The target is the MGS-like domain of the carbamoyl phosphate synthase large chain from Saccharolobus islandicus: NRIPNKNGIALVYGDKNLDYLKDTAVNLVKFGLTVYSISELPLQGIETIDKTKAEELVRAKKVEIVVTDGYLKKFDYNIRRTAVDYNIPVILNGRLGYEVSKAFLDYDSLTFFEISEYGGGI

The starting binder is an antibody Fv: VH: QVQLQESGPGLVKPSQTLSLTCSFSGFSLSTSDIGLGWIRQPSGKGLEWLAHISSSGSTYYNPSLKSRLTISKDTSKNQVSLKITSVTAADTAVYFCARLREYFKIIDSWGQGTLVTVSS VL: DIQMTQSTSSLSASVGDRVTITCRASQSVSYDLNWYQQKPGKAVKLLIYWRRRLQSGVPSRFSGSGSGTDYTLTISSLQQEDFATYFCQQWNSYPATFGQGTKLEIK

Computed backbone of the complex, before any changes:
């Protein structure tokens, strides 16, 4: 019921618990989401975009989940507020984000097997 | 743009040490998710993972061969080297250098390989 | 070590055929199952990663599926350039390990 659309976008960013944020980003990419950050995550394949672009993506309802840690400040307020207003999950703890992303992969392994095989995969 | 080039001796006598070098370009080993590894393939056989080194300098070895392997990097030359001690005919193979995305757990680029023959 | 088994070492097929290559892991490898293509005299090429994601530049006739311990690579309509040896590979546990390979030959 809270499983993100596999063709959607995730925002993963912050300045605390960086290893958890990176692991979260990796899991969400494996799940099928396009992952962007508004802070530097040193992982090739995770594009850093500016805050304005991220806000546009959230307002366009293209973002499926927001995971952040340490950014509980004015800088990302509009992102977090708009996501909440649109009932987009907002996770404010990198460790929790990691556990949720693992659950997505586990759920996908059990449920998408039959659908993906008949639908030709992604 | 990513390029990997293996260099090796071609022919090595049994009991000697085999030294291989991978020269790379088009990327940096300073990115935390990038590594370089070595895989080998004996003639007509499958692929065997040997070792890899992370951007941090951490080294990882196939446990079945660990006592004989040493992997190192020289960042000033954009090179990664592998040494295999006490070689036998079983070490005759094509040796590949490969770029790894460690966090993503994939091998995204391979060199063309260099043949090493161990012959008495 | 996780053992990867490709039960078919050689498979004959004709251009236009649908081909399926199987791979079984000795234990679950989660999402960390990749497929590679090897042609003589050429660098090994990543085809599919994370069981089903196509690498850039790989034709859409290739697809991957499976979960847990059982995985497949499918070529929906075989082309002449697809005759090659195909390897599955896991990296759920170190060391990464490869299947023995399945050689796809012209019939």
């Amino acid at each position: 019921n809270r499983i993100p659309n596999k063709n959607g976008i995730a925002l993963v960013y912050g300045d605390k618990n960086l290893d958890y944020l990176k692991d979260t980003a990796v899991n969400l990419v494996k799940f099928g989401l396009t992952v962007y950050s508004i802070s530097e995550l040193p992982l090739q394949g995770i594009e850093t975009i500016d805050k304005t672009k991220a806000e546009e993506l959230v307002r366009a309802k293209k973002v499926e989940i927001v995971v952040t840690d340490g950014y509980l400040k004015k800088f990302d307020y509009n992102i977090r507020r708009t996501a909440v207003d649109y009932n987009i999950p907002v996770i404010l703890n990198g460790r929790l984000g990691y556990e949720v992303s693992k659950a997505f992969l586990d759920y996908d392994s059990l449920t998408f097997f039959e659908i993906s095989e008949y639908g030709g995969g992604i | 743009q990513v390029q990997l080039q293996e260099s090796g001796p071609g022919l090595v006598k049994p009991s000697q040490t085999l030294s291989l070098t991978c020269s790379f370009s088009g990327f940096s080993l300073s990115t935390s998710d990038i590594g370089l590894g070595w895989i080998r393939q004996p003639s007509g056989k499958g692929l065997e993972w040997l070792a890899h080194i992370s951007s941090s300098g951490s080294t990882y070895y196939n446990p079945s061969l660990k006592s004989r392997l040493t992997i190192s990097k020289d960042t000033s030359k954009n090179q990664v080297s592998l040494k295999i001690t006490s070689v036998t005919a079983a070490d005759t193979a094509v040796y590949f250098c490969a770029r790894l995305r460690e966090y993503f757990k994939i091998i995204d680029s391979w060199g063309q390989g260099t043949l090493v023959t161990v012959s008495s | 070590d996780i053992q990867m088994t490709q039960s078919t070492s050689s498979l004959s097929a004709s251009v236009g055929d649908r081909v399926t290559i199987t791979c079984r892991a000795s234990q679950s490898v989660s999402y960390d199952l990749n497929w590679y293509q090897q042609k003589p005299g050429k660098a090994v090429k990543l085809l599919i990663y994370w069981r089903r994601r196509l690498q850039s530049g790989v034709p859409s006739r290739f697809s991957g599926s499976g979960s847990g311990t059982d995985y497949t690579l499918t070529i929906s309509s075989l082309q002449q350039e697809d005759f090659a040896t195909y390897f599955c590979q896991q990296w759920n546990s170190y060391p990464a390990t490869f299947g023995q390979g399945t050689k796809l030959e012209i019939k």

Binder residues carry H: or L: for the heavy or light chain, and target residues have no prefix. Numbering is sequential along each chain, not by an antibody scheme. All structures and binding outcomes here are computed predictions, not measurements.

The site centers on a helix bearing K22, V26, V29 and K30, and a neighboring loop, P42 to I46. In CDR-H3, H:Y103 rests against K22 and L43, and H:F104 against V26 and V29, while H:S32, H:D33 and H:R101 hydrogen-bond to the loop's backbone. L:Y31, L:D32 and L:W50 gather around K30, and L:R51 and L:R52 form salt bridges with D108. Each trial modifies the best design so far, the incumbent.

## Trial 1: H:D33 and L:R52

With H:D33→N and L:R52→V, predicted binding stays about the same. The asparagine preserves the aspartate's contact with L43 and hydrogen bond to the Q44 backbone. The valine gives up a salt bridge to D108 but also removes a positive charge near K6, effects that may cancel. The starting design remains the incumbent.

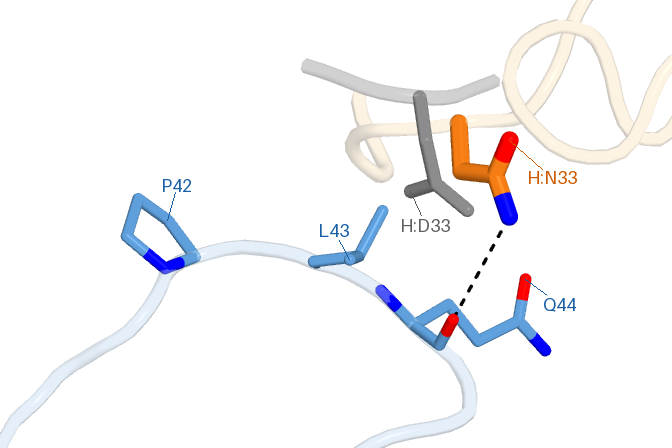
H:D33→N beside P42, L43 and Q44, with the old side chain gray, the new one orange and target residues blue. Each close-up shows one of several predicted models, with close polar atoms joined by dashes; a bond that most other predictions lack is treated as absent in the text.

## Trial 2: H:L36, H:Y103 and H:F104

One would expect the variant with H:L36→V, H:Y103→R and H:F104→Y to bind far more tightly than the incumbent. H:R103 keeps the packing against K22 and L43, extends it to D23 and V26, forms salt bridges with D19 and D23, and hydrogen-bonds to the D19 backbone. Those acids plausibly offset the nearby charge of K22, which now pairs with H:D33.

H:Y104 lies against V26 and L43 and, unlike phenylalanine, has a hydroxyl to offer the Q44 backbone. H:V36 has no lasting target contact. All three substitutions carry forward.

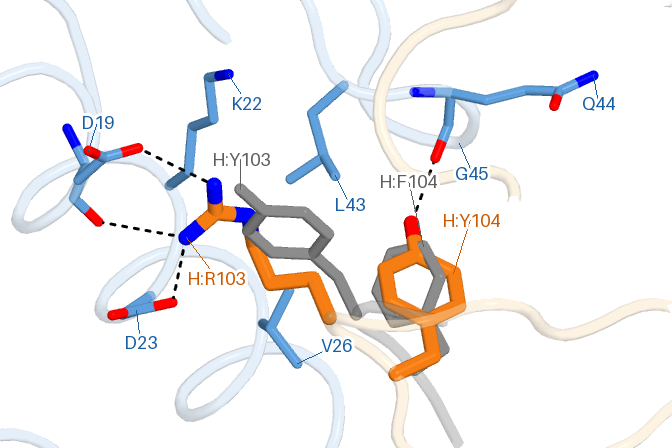
H:Y103→R and H:F104→Y among D19, K22, D23, V26, L43 and Q44.

## Trial 3: H:R103

It would seem that H:R103→Y leaves predicted affinity lower. Tyrosine still lies along the helix and hydrogen-bonds to D19, but cannot form salt bridges. The H:D33–K22 and L:R51–D108 pairs also disappear. This isolated reversal suggests that arginine's charge matters beyond its bulk, and arginine stays.

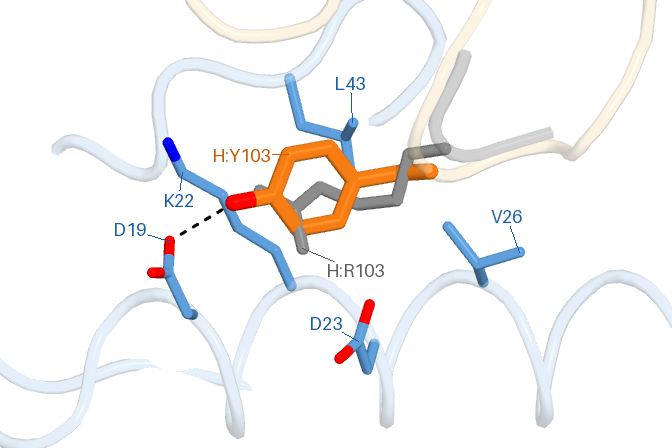
H:R103→Y beside D19, K22 and D23.

## Trial 4: H:R103 and H:Y104

What happens to predicted binding with H:R103→Y and H:Y104→F is that it falls sharply. The model finds no reliable placement, so the new contacts are unknown. The drop exceeds that for H:R103→Y alone, suggesting that the H:Y104 hydroxyl helps, at least when the arginine is absent.

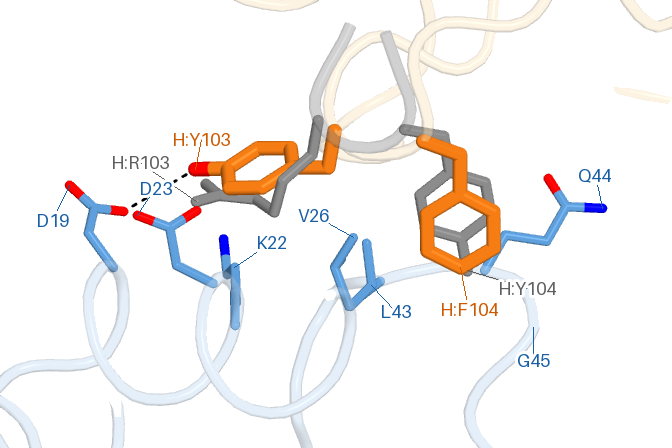
H:R103→Y and H:Y104→F with D19, D23, V26 and Q44.

## Trial 5: H:R103, H:Y104 and L:A96

One would expect H:R103→D, H:Y104→L and L:A96→S together to weaken binding greatly. The resulting pose is uncertain. In the incumbent's arrangement, aspartate would face the like charges of D19 and D23, and leucine could not supply tyrosine's hydrogen bond to Q44. L:A96 has no stable contact to lose.

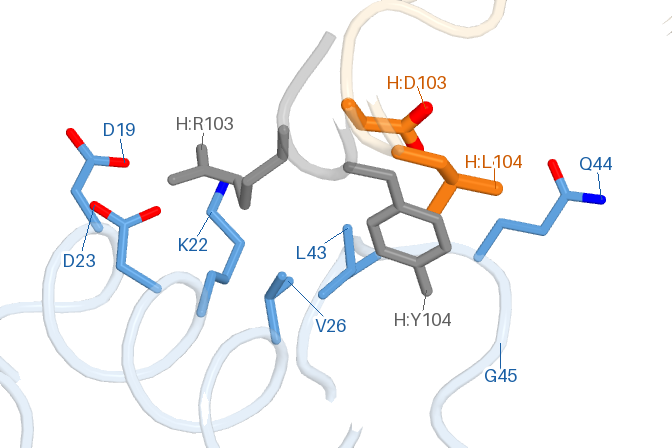
H:R103→D and H:Y104→L with D19, D23, L43 and Q44.

## Trial 6: H:R101 and H:R103

It would seem that H:R101→T with H:R103→W leaves modeled affinity far lower, with no dependable pose to inspect. H:R101 only grazes Q44 in the incumbent, so the loss of the H:R103 salt bridges is a plausible cause, though the trial does not separate the two changes.

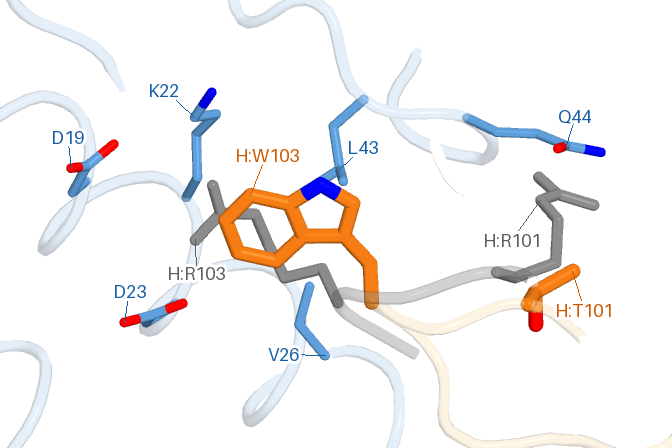
H:R103→W and H:R101→T with D19, D23 and Q44.

## Trial 7: L:Y31

With L:Y31→N, predicted binding drops steeply. The tyrosine rests against K30, L105 and D108 and hydrogen-bonds to D108, whereas the variant cannot be placed with confidence. Small, polar asparagine may be a poor partner for the nonpolar surface offered by L105 and the stem of K30.

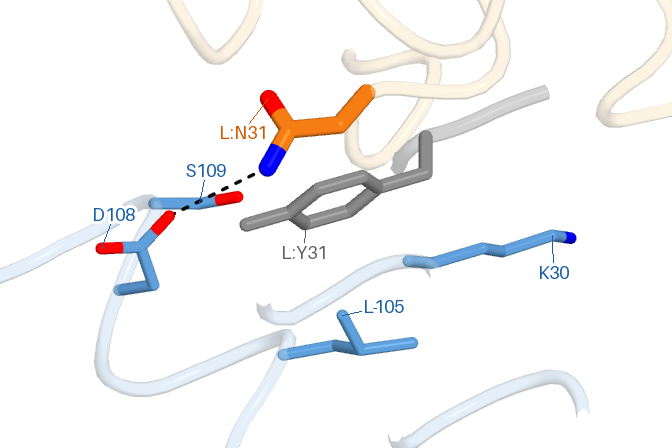
L:Y31→N with K30, L105 and D108.

## Trial 8: H:R101, H:R103 and H:Y104

One would expect the variant with H:R101→E, H:R103→D and H:Y104→L to bind far more weakly than the incumbent. Its pose is too uncertain to read contacts from. Turning both arginines into acids probably makes CDR-H3 a poor electrostatic match for D19 and D23.

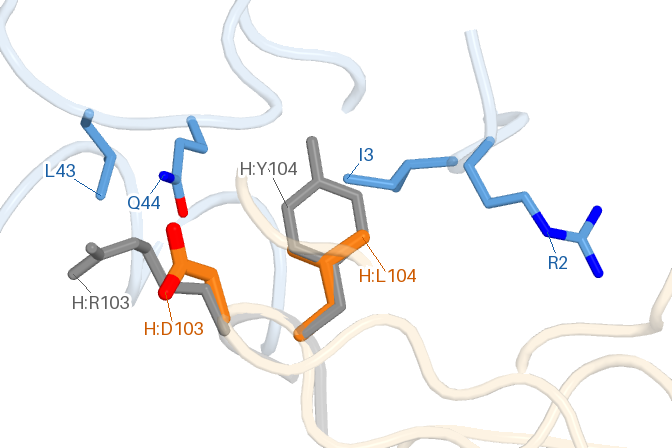
H:R103→D and H:Y104→L near R2, I3, L43 and Q44, with the old binder laid onto the new pose.

## Trial 9: H:G35, H:R101 and H:Y104

It would seem that H:G35→A, H:R101→L and H:Y104→R leave predicted affinity about where it was. H:R104 loses L43 but keeps the V26 contact and the hydrogen bond to the Q44 backbone, so a long donor can apparently do part of tyrosine's job. H:L101 only brushes Q44, and H:A35 makes no stable contact. None is kept.

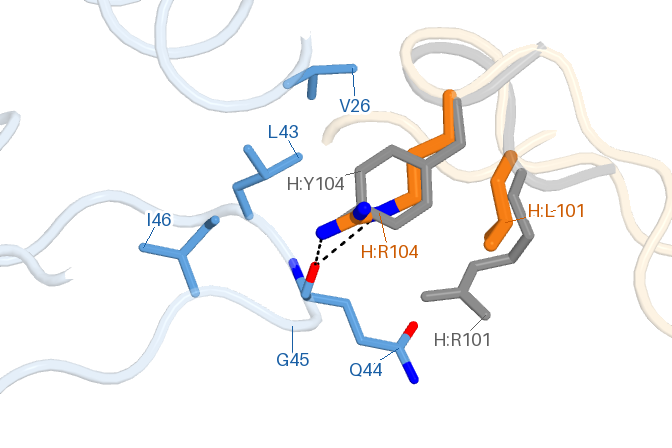
H:Y104→R and H:R101→L near V26, L43 and Q44.

## Trial 10: L:R51

What happens to computed binding with L:R51→L is that it stays roughly put. The salt bridge to D108 gives way to leucine packing against F112, while L:Y31 also reaches F112 and L:S67 meets F113. Nonpolar contact seems to compensate for the lost charge pair, and the incumbent stands.

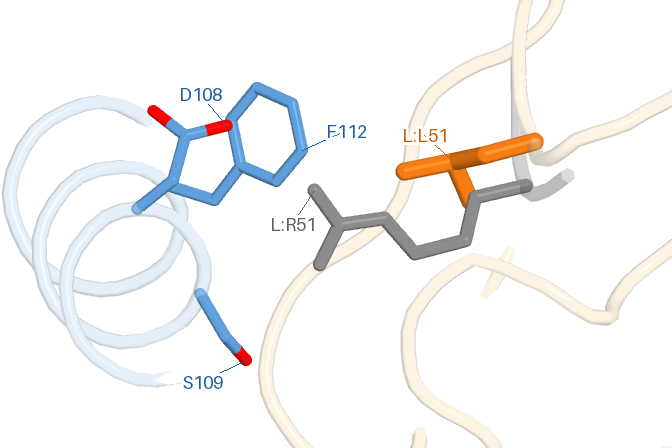
L:R51→L beside D108, S109 and F112.

## Trial 11: H:R101

One would expect the H:R101→L variant to bind more tightly than the incumbent. The contacts do not explain why: arginine merely grazes Q44, leucine makes no lasting contact, and H:S32 loses its hydrogen bond to the P42 backbone. An effect on the shape of CDR-H3 is possible. H:L101 carries forward.

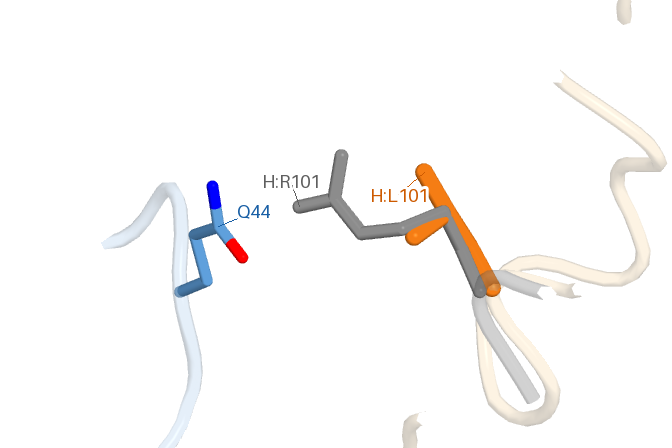
H:R101→L near Q44.

## Trial 12: H:G35, H:Y104 and H:I107

It would seem that H:G35→A, H:Y104→L and H:I107→L leave predicted affinity lower. H:L104 still touches L43 and Q44 but loses V26 and the backbone hydrogen bond. The pose shifts, costing H:R103 its packing against D23 and L:R51 its salt bridge. The other two substituted residues make no stable target contact, though they could act indirectly.

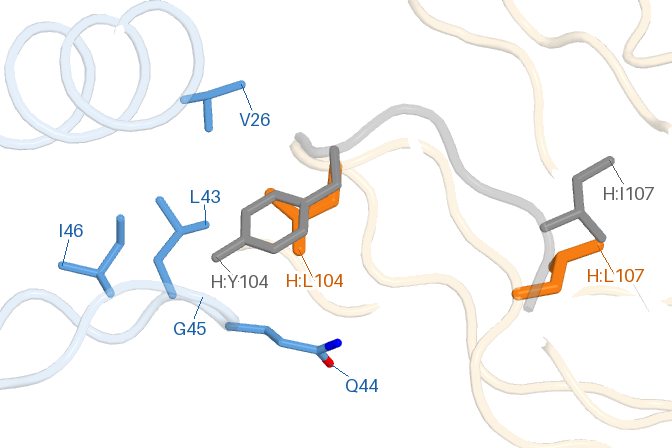
H:Y104→L and H:I107→L with V26, L43 and Q44.

## Trial 13: H:Y104 and L:S30

With H:Y104→F and L:S30→G, predicted binding holds about level. Phenylalanine keeps V26 and L43 without bonding to Q44, and glycine gives up only glancing contacts. The L:R51 salt bridge is lost, but H:S32 engages P42 and H:I34 meets Q44, perhaps in compensation. The hydroxyl looks dispensable in this setting, though neither substitution is kept.

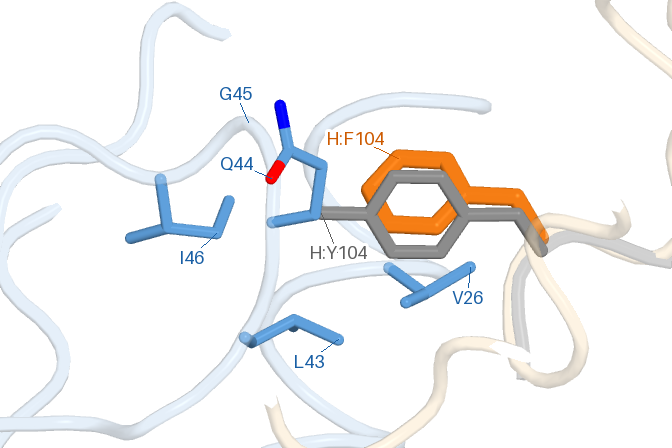
H:Y104→F beside V26, L43 and Q44.

## Trial 14: L:D32 and L:W50

One would expect L:D32→Q with L:W50→E to make binding far weaker. In the incumbent, the aspartate pairs with the charge of K30 while the tryptophan covers V29 and K30. The variant has no trustworthy pose, plausibly because both ways of holding that lysine vanish together.

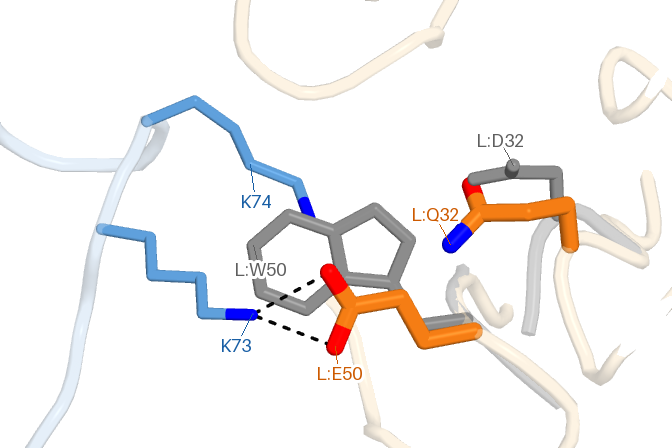
L:W50→E and L:D32→Q near K73 and K74, with the old binder laid onto the new pose.

## Trial 15: H:S32, H:I34 and L:W50

It would seem that H:S32→E, H:I34→H and L:W50→Y leave modeled affinity essentially unchanged. Glutamate turns a hydrogen bond with K22 into a salt bridge but sits near acidic D19, perhaps canceling the gain. Histidine, like isoleucine, only skims Q44. In a shifted pose, L:Y50 keeps K30 and exchanges V29 for L105, while L:Y31 loses its packing against K30 and L105. The incumbent stays.

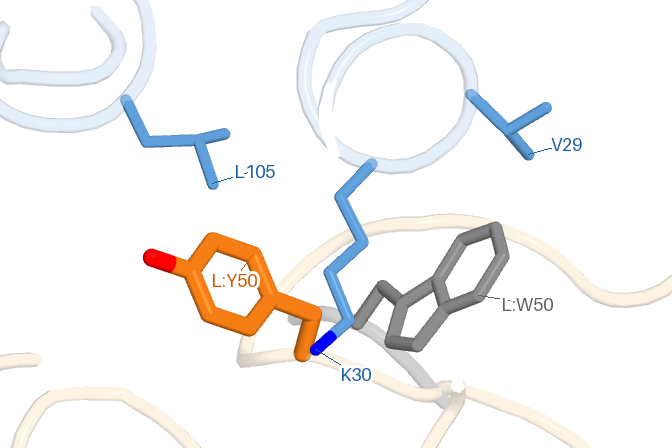
L:W50→Y beside V29, K30 and L105.

## Trial 16: L:S30

One would expect the L:S30→Y variant to bind about as tightly as the incumbent. Serine brushes L105 and D106, and the much larger tyrosine does no more than brush D106 and S109. This position appears to lie on the rim, and the substitution is dropped.

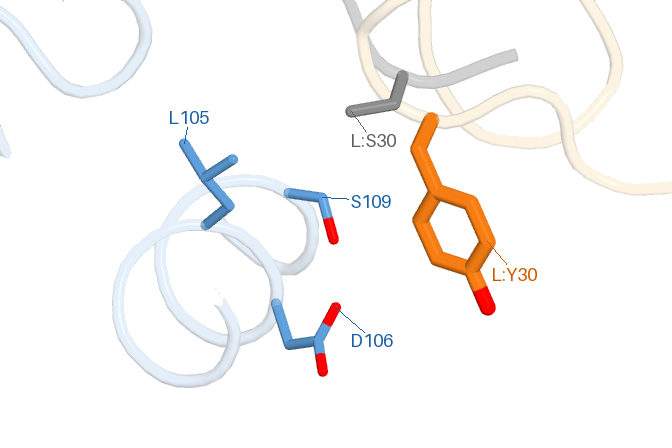
L:S30→Y near L105, D106 and S109.

## Trial 17: H:S32, H:I34 and L:S30

It would seem that H:S32→I, H:I34→K and L:S30→L leave computed affinity lower. The lysine gains a hydrogen bond to Q44 and the leucine rests against D106, but isoleucine cannot keep serine's bond to K22. H:R103 also loses its bond to the D19 backbone and its packing against D23. These losses along the helix may outweigh the gains.

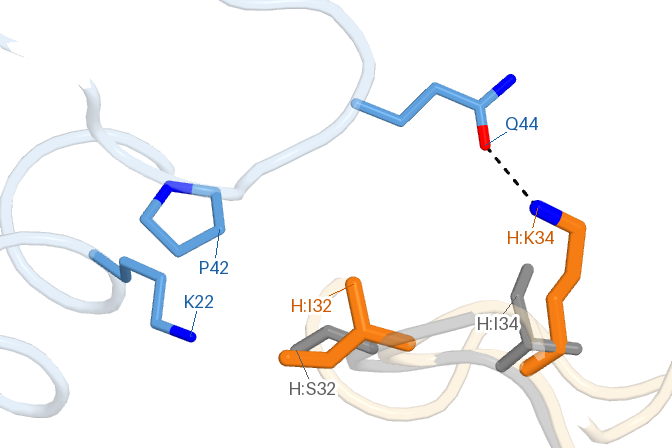
H:S32→I and H:I34→K near K22, P42 and Q44.

## Trial 18: H:R103, L:Y31 and L:D32

With H:R103→A, L:Y31→W and L:D32→Y, predicted binding falls a long way. Alanine is too short to reach D19 and D23. Tryptophan keeps K30 and L105 but loses D108, and L:Y32 offers K30 a hydrogen bond in place of a salt bridge. The pose shifts and the L:R51–D108 pair breaks too, so lost charge pairing on both chains is a likely cause.

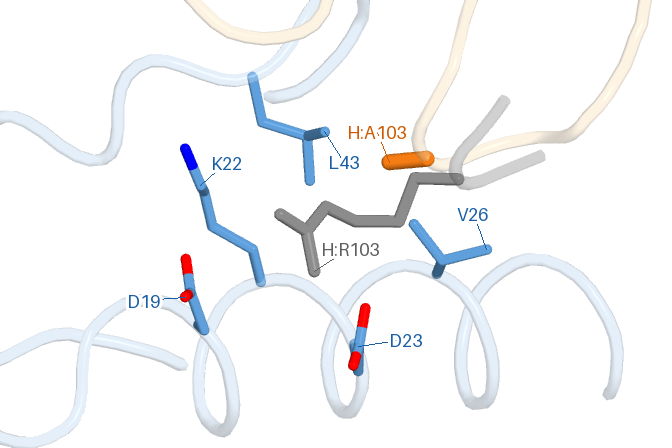
H:R103→A with D19, D23, V26 and L43.

## Trial 19: L:S30 and L:Y31

One would expect the variant with L:S30→H and L:Y31→V to bind more tightly than the incumbent. Histidine makes no lasting contact, and valine keeps only K30, giving up L105 and D108, so the contacts do not account for the gain. Set beside the asparagine result, this hints that nonpolar character matters more than size at L:31, although neither substitution is tested alone. Both are kept.

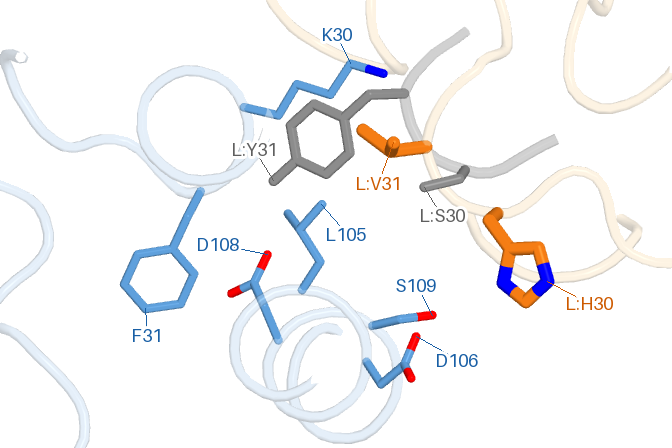
L:Y31→V and L:S30→H with K30, L105, D106 and D108.

## What this target wants

The best design overall comes from trial 19: VH: QVQLQESGPGLVKPSQTLSLTCSFSGFSLSTSDIGVGWIRQPSGKGLEWLAHISSSGSTYYNPSLKSRLTISKDTSKNQVSLKITSVTAADTAVYFCARLLERYKIIDSWGQGTLVTVSS VL: DIQMTQSTSSLSASVGDRVTITCRASQSVHVDLNWYQQKPGKAVKLLIYWRRRLQSGVPSRFSGSGSGTDYTLTISSLQQEDFATYFCQQWNSYPATFGQGTKLEIK

It carries H:L36→V, H:R101→L, H:Y103→R, H:F104→Y, L:S30→H and L:Y31→V. It is predicted to bind far better than the start, with moderate confidence in the modeled interface.

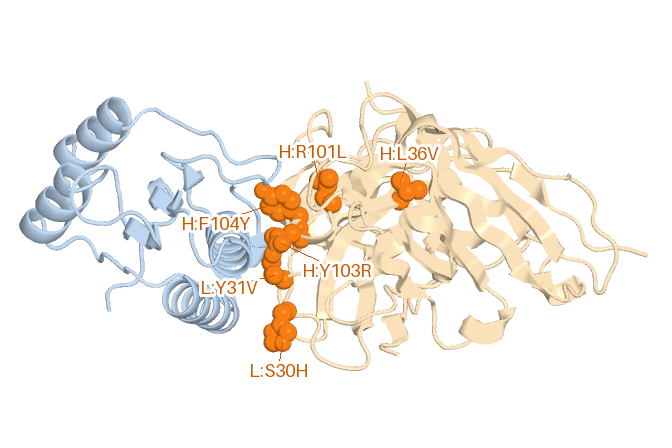
The final complex, with the target pale blue, the binder pale orange and side chains that differ from the start as orange spheres.

On the heavy chain, the predictions favor arginine at H:103, its stem lying along the helix and its charge meeting D19 and D23, while H:S32 and H:D33 engage K22. At H:104 they favor a large side chain that reaches V26. Tyrosine also bonds to the Q44 backbone, and phenylalanine and arginine are tolerated in some combinations. Leucine is preferred to arginine at H:101, for reasons the contacts leave open.

On the light chain, the predictions favor surrounding K30 with an acid at L:32, an aromatic ring at L:50 and nonpolar surface at L:31. There is more freedom at L:30, and L:51 can use either arginine against D108 or leucine against F112.

The predictions argue against replacing H:R103, since every variant that does so fares worse, and against asparagine at L:31. Leucine at H:104 and loss of the acid at L:32 also look unfavorable, though both appear only alongside other substitutions.